The target is a KilA-N domain-containing protein from Comamonadaceae.

Target sequence: MRQDANGRYCLNDLHRAAMARGTATISQRPGTFMKRPETAALVAAIKKRCTGQCIDPVWTVKGGPQAEQGTFVSKTLVIAYAMWIDADFHLDVIEAFDSMQTASLGLWQQLQAAIAQEVESKVRASFGSHLMLERKKEKAPLLARIESLNAEIQPALPLH

Starting minibinder sequence: GRHLSRRERRKLREIERAQARLREDIEDALIDFIERYFAGREPVAVLLADVKRSGGEAPRRFFAEVARIL

Here is the predicted structure of the unmutated complex.
């Protein structure tokens, strides 16, 4: 796909490739995509999430050299367009996302367990300390979790 | 909360930057997938395996960075 000076991608190149692949029709051209209410809502959402100086997610070139003409869009809109014109690609993106989310959930759970272990260690090391009282409110849910897990295994390991 | 210390605000900004890197890495992986998919020169199963691998590495790196920040 051609890119403009701001790194936006030409949807017309993608449509041409998809037609050559046999997975898009002439009724799925970029202009039709851009007229959809769903696309307008997505463009508005992209603009709303911008927290500083941002390029416009859409730029249309109608004049000048024909090789420079086209509808140029941000990465998010390229992905949305590809999903709209090709149902198999849409499913592949969902499958890839589900795979990444499953891996991320496991890592997130491990991080929460590591935080709980660190809180427990600091509470034990600080017995009798004034600082221990100020941190109890933050640590109590984690300590309750640890005690619950210990109770589940205590019949097999009588350590206490 | 509203009563974040200077250290906590610094950590939050570092986490926000890590989130931005994660989004960029995932988006870049999907653009590469789109270009190769519609070019029609490679088996889709190979391309899908590549995007799953590249996209799965980005979350792992993100959560490792958050653990280091905290």

All structures and outcomes here are computed, with each effect judged by comparing predicted interfaces rather than by measurement.

What do E27L and P59V do to the starting binder? Predicted binding is improved, and this becomes the working design. L27 trades a hydrogen bond to the target's T76 for nonpolar contact with K75, while V59 settles against the target's S104, where proline only grazed M100. The pose shifts, and binder E24 gains a salt bridge to K75. Valine may also suit the second helix better than proline, but neither mutation is tested alone.

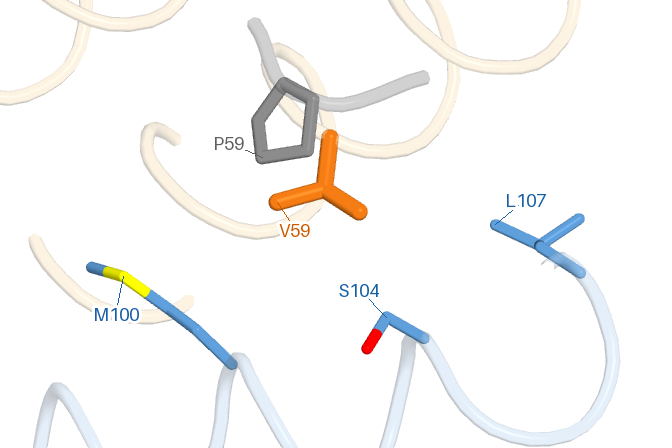
P59V beside target M100, S104 and L107, with the old side chain gray, the new one orange and target residues blue. Only one of the repeated predictions is pictured each time, with dashes for its possible hydrogen bonds; the description keeps to bonds found in a majority of the models.

What if L30I and I31V are added to the first helix? Predicted binding is reduced, so both are dropped. I30 keeps the target's I79 but exchanges F97 for L159, and the shorter V31 no longer reaches the target's V78. The binder moves, and its I26, F33 and K52 lose contacts, suggesting that these small changes in shape disturb the wider fit.

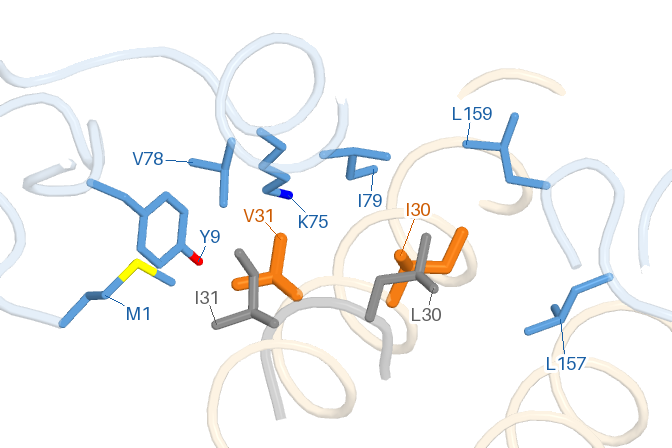
L30I and I31V near target Y9, K75, V78 and I79.

How does G1L, at the binder's N-terminus, fare? Predicted binding is essentially unchanged, and glycine stays. Neither residue makes lasting contact with the target, so the added side chain appears to have nothing to bury itself against.

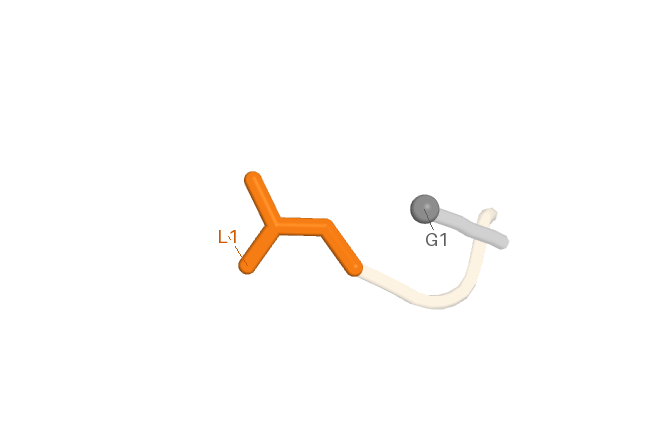
G1L, with the old binder laid onto the new pose and no target residue close enough to draw.

What comes of pairing F33I with V44D? The pair is expected to reduce affinity and is set aside. The F33 ring lay against the target's F89 and D92, whereas isoleucine only brushes F89. D44 forms a salt bridge with the target's R21, but binder K52 loses its own with E95. The new charge pair seems not to make up for the lost contacts.

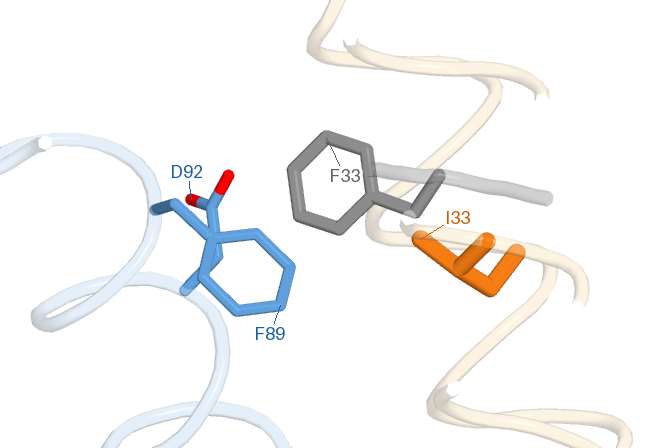
F33I beside target F89 and D92.

And I31R together with F38L? This design is far less likely to bind, by the model, and is discarded. No reliable binding position emerges, so only the old contacts offer clues. I31 sat against the target's Y9, K75 and V78, and F38 nestled among L14, A18, R21, A82, I85 and D86. Putting a positive charge near K75 and removing that well-enclosed ring could each be costly.

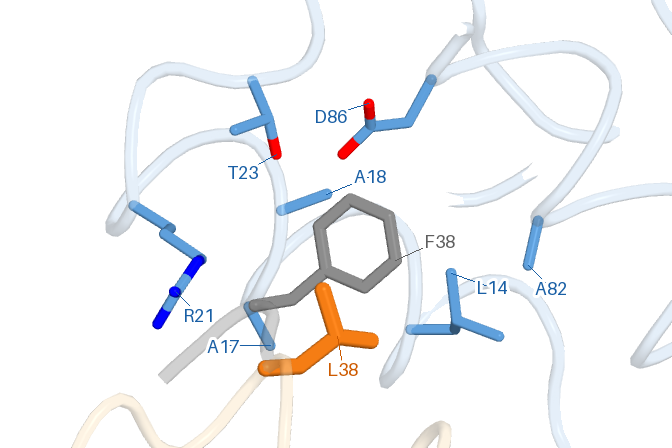
F38L among target L14, A18, R21, A82 and D86.

How does the model respond to L27R with I31V? Predicted binding is sharply reduced, and the working design stands. R27 touches the target's K75 and I79 and hydrogen-bonds to T76, while V31 again loses V78. The pose shifts, separating binder L30 from target F97 and binder K52 from target E95. Arginine beside the positive K75 may be unfavorable despite the hydrogen bond.

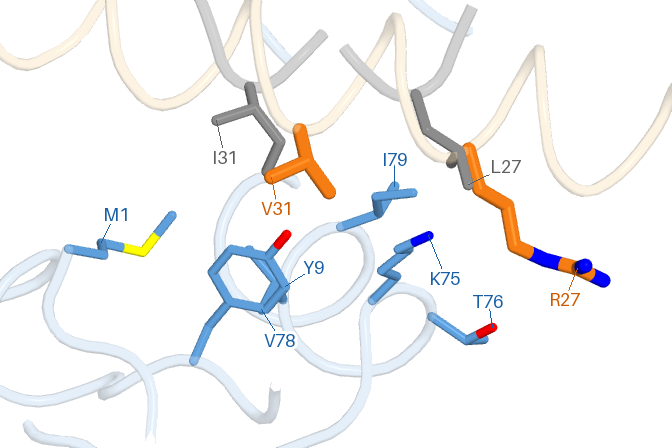
L27R and I31V near target K75, T76, V78 and I79.

What does K52I do in the second helix? It leaves predicted binding about the same and is not kept. Isoleucine retains contact with the target's A96 and S99 but gives up lysine's salt bridge to E95, which therefore looks dispensable.

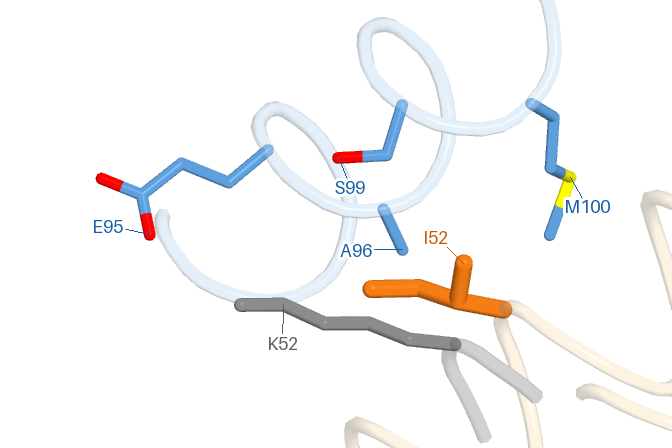
K52I beside target E95, A96, S99 and M100.

What about L27Y combined with I31L? The design is less likely to bind, by the model, so neither is adopted. Y27 adds the target's I79 to its contact with K75, and L31 keeps isoleucine's partners, Y9, K75 and V78. These contacts do not explain the decline.

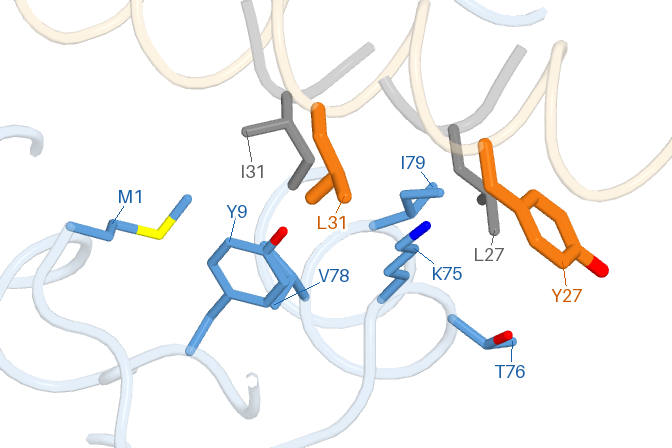
L27Y and I31L near target Y9, K75, V78 and I79.

What happens with G55L alone? It is expected to enhance affinity and joins the working design. Glycine scarcely reached the target's M100, but leucine rests on both A96 and M100, plausibly covering exposed nonpolar surface while steadying the binder's helix. Farther away, binder E8 gains contact with target E138, and binder K11 and L12 with target L142.

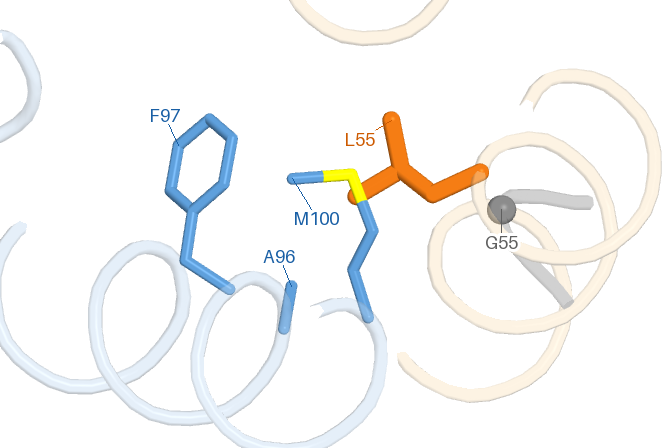
G55L beside target A96, F97 and M100.

Does F62L make a difference? Predicted binding is about unchanged, and phenylalanine remains. The ring only skimmed the target's N150, and leucine finds no steady partner, so this position probably contributes little.

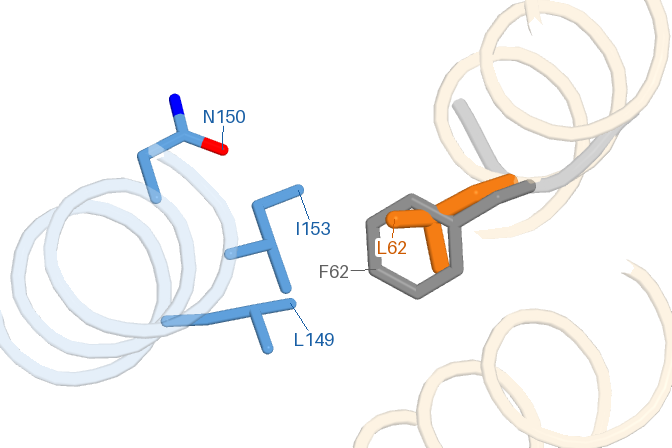
F62L near target L149, N150 and I153.

How do I34V and G56I fare together? Predicted binding is improved, and both are carried forward. V34 keeps the target's L14, A82 and F89 while releasing V78 and I79, and binder I31 picks up I79. I56 reaches the target's S99 and A103, where glycine had no stable contact. Filling that space is a plausible source of the gain, though the smaller valine may also help its neighbors settle.

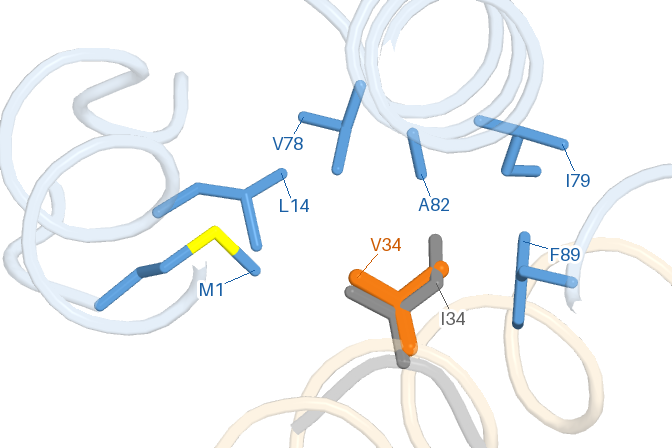
I34V among target L14, V78, I79, A82 and F89.

What follows from Y37N and V66W? A large reduction in affinity is expected, and both are dropped. Y37 hydrogen-bonded to the target's R21 and D86 and lay against them and F89; asparagine preserves only the backbone hydrogen bond to R21. W66 meets the target's W108 and L111 instead of I146, which also loses touch with binder I15. The missing tyrosine is a likely cause, but the bulky tryptophan may contribute.

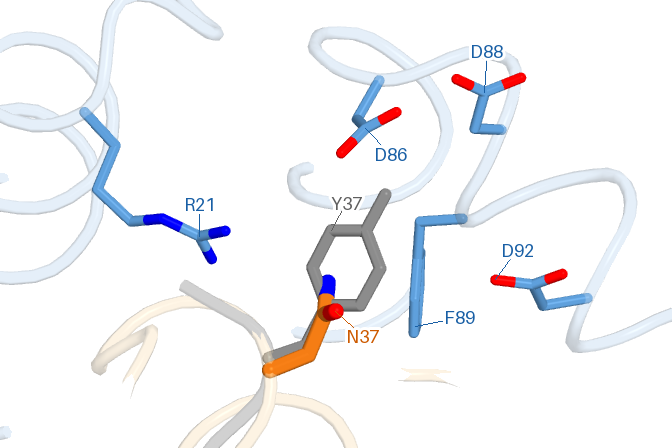
Y37N near target R21, D86 and F89.

What about two tryptophans, F33W and A67W? Predicted binding hardly moves, so the working design is retained. W33 extends phenylalanine's contacts with the target's F89, D92 and V93 to A96. W67 leans on the target's L111, A114 and I115, where alanine only grazed L111. Binder F38 loses target F89, however, which may offset the added coverage.

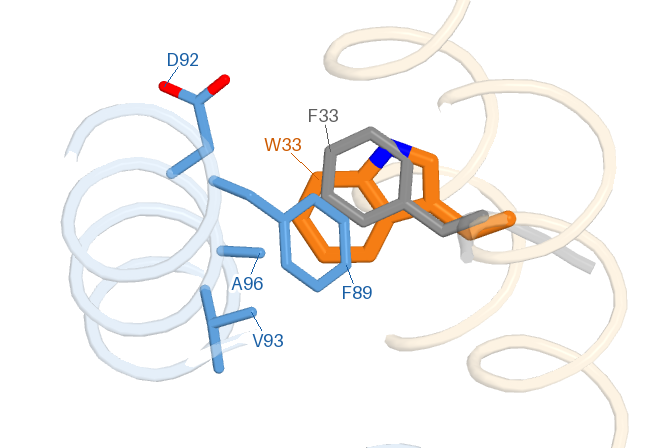
F33W beside target F89, D92, V93 and A96.

Does Q19N change the picture? Predicted binding is effectively unchanged, and Q19 is kept. The shorter asparagine loses glutamine's contact with the target's L149, suggesting that this contact is minor.

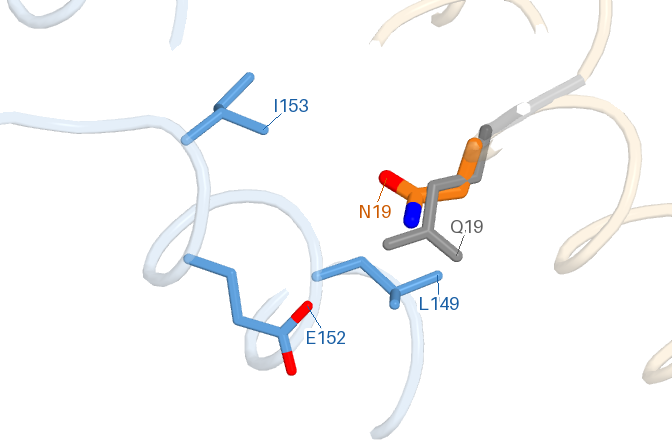
Q19N near target L149, E152 and I153.

Where do L27V and R60F lead? The design is about as likely to bind as before, by the model, and is not taken forward. V27 still touches the target's K75. F60 fits among the target's S104, L107, L149, N150 and I153, where arginine merely brushed L107. But the pose shifts, and binder E8 and L12 leave target E138 and L142, so gains and losses may cancel.

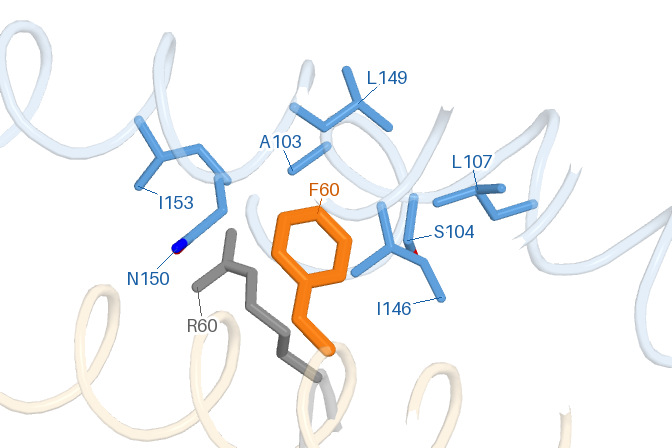
R60F among target S104, L107, L149, N150 and I153.

What does I31V do when its partner is E35Q? Predicted binding is unchanged overall, and neither mutation is kept. V31 loses the target's V78 but holds Y9, K75 and I79. Q35 touches the target's M1 and hydrogen-bonds to its backbone just as glutamate did, so the charge seems unnecessary. Valine is tolerated at 31 here, which hints that the earlier declines depended on its partner mutations or the surrounding sequence.

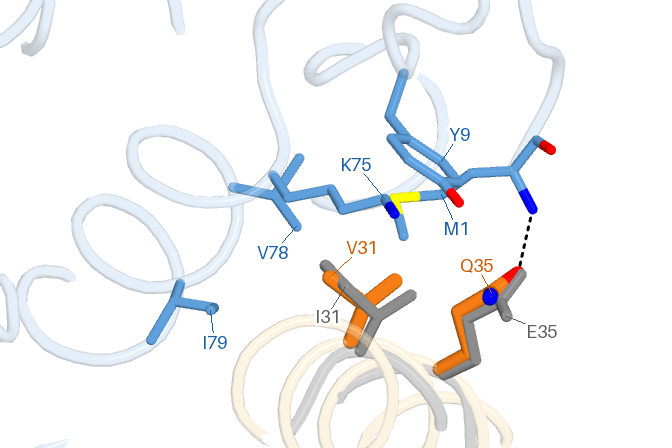
I31V and E35Q near target M1, Y9, K75, V78 and I79.

How does I56R compare? It leaves predicted binding much the same, and isoleucine stays. Arginine still lies against the target's A103 and now hydrogen-bonds to S99. This site apparently accepts either a polar or a nonpolar side chain that can reach it.

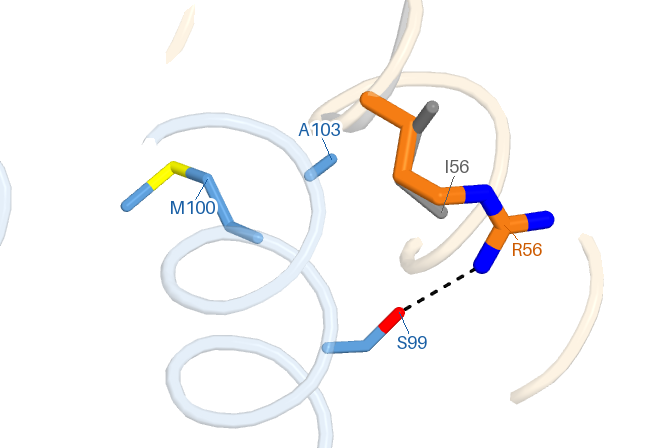
I56R beside target S99, M100 and A103.

What if L55G and I56G restore the original glycines? Predicted binding is reduced, so the working design keeps L55 and I56. Their contacts with the target's A96, S99 and A103 vanish, and M100 is only grazed. Because V34 is still present, this supports a contribution from these side chains, through contact, helix stability or both.

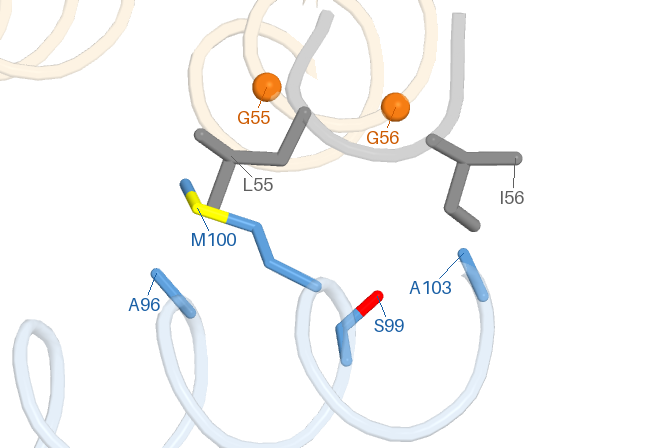
L55G and I56G near target A96, S99, M100 and A103.

The best design overall carries E27L, I34V, G55L, G56I and P59V. It has a confidently modelled interface and is far more likely to bind than the starting design, by the model.

Final sequence: GRHLSRRERRKLREIERAQARLREDILDALIDFVERYFAGREPVAVLLADVKRSLIEAVRRFFAEVARIL

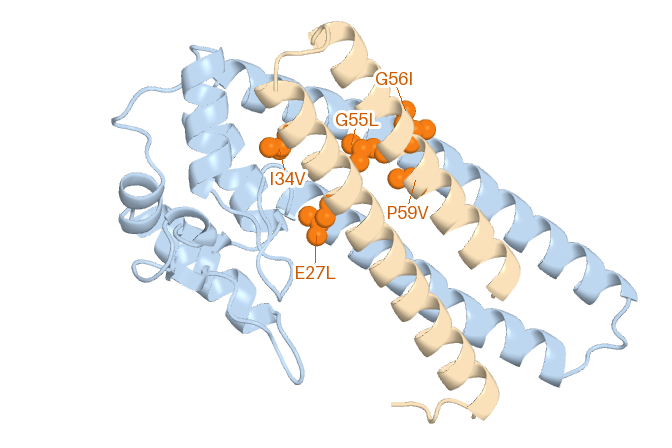
The whole final complex, with the target pale blue, the binder pale orange and side chains that differ from the start as orange spheres.

For this target, the predictions favor a nonpolar face on the binder's first helix: aliphatic residues at 27, 30, 31 and 34 against the target's Y9, L14, K75, V78, I79 and A82, and aromatic rings at 33, 37 and 38 around the target's F89. Binder Y37 also supplies hydrogen bonds to target R21 and D86, while binder E24 and D28 complement target K75.

On the second helix, they favor side chains that reach the target's stretch from A96 to S104: leucine at 55, isoleucine or arginine at 56, and valine at 59. Binder positions 1, 19, 52 and 62 tolerate the changes tried, and large rings at 60 or 67 add contact without a net predicted gain.

The predictions argue against glycines at 55 and 56, arginine at 27 or 31 beside the target's K75, and smaller replacements for the binder's rings at 33, 37 and 38, although each of these warnings comes from mutations made in pairs.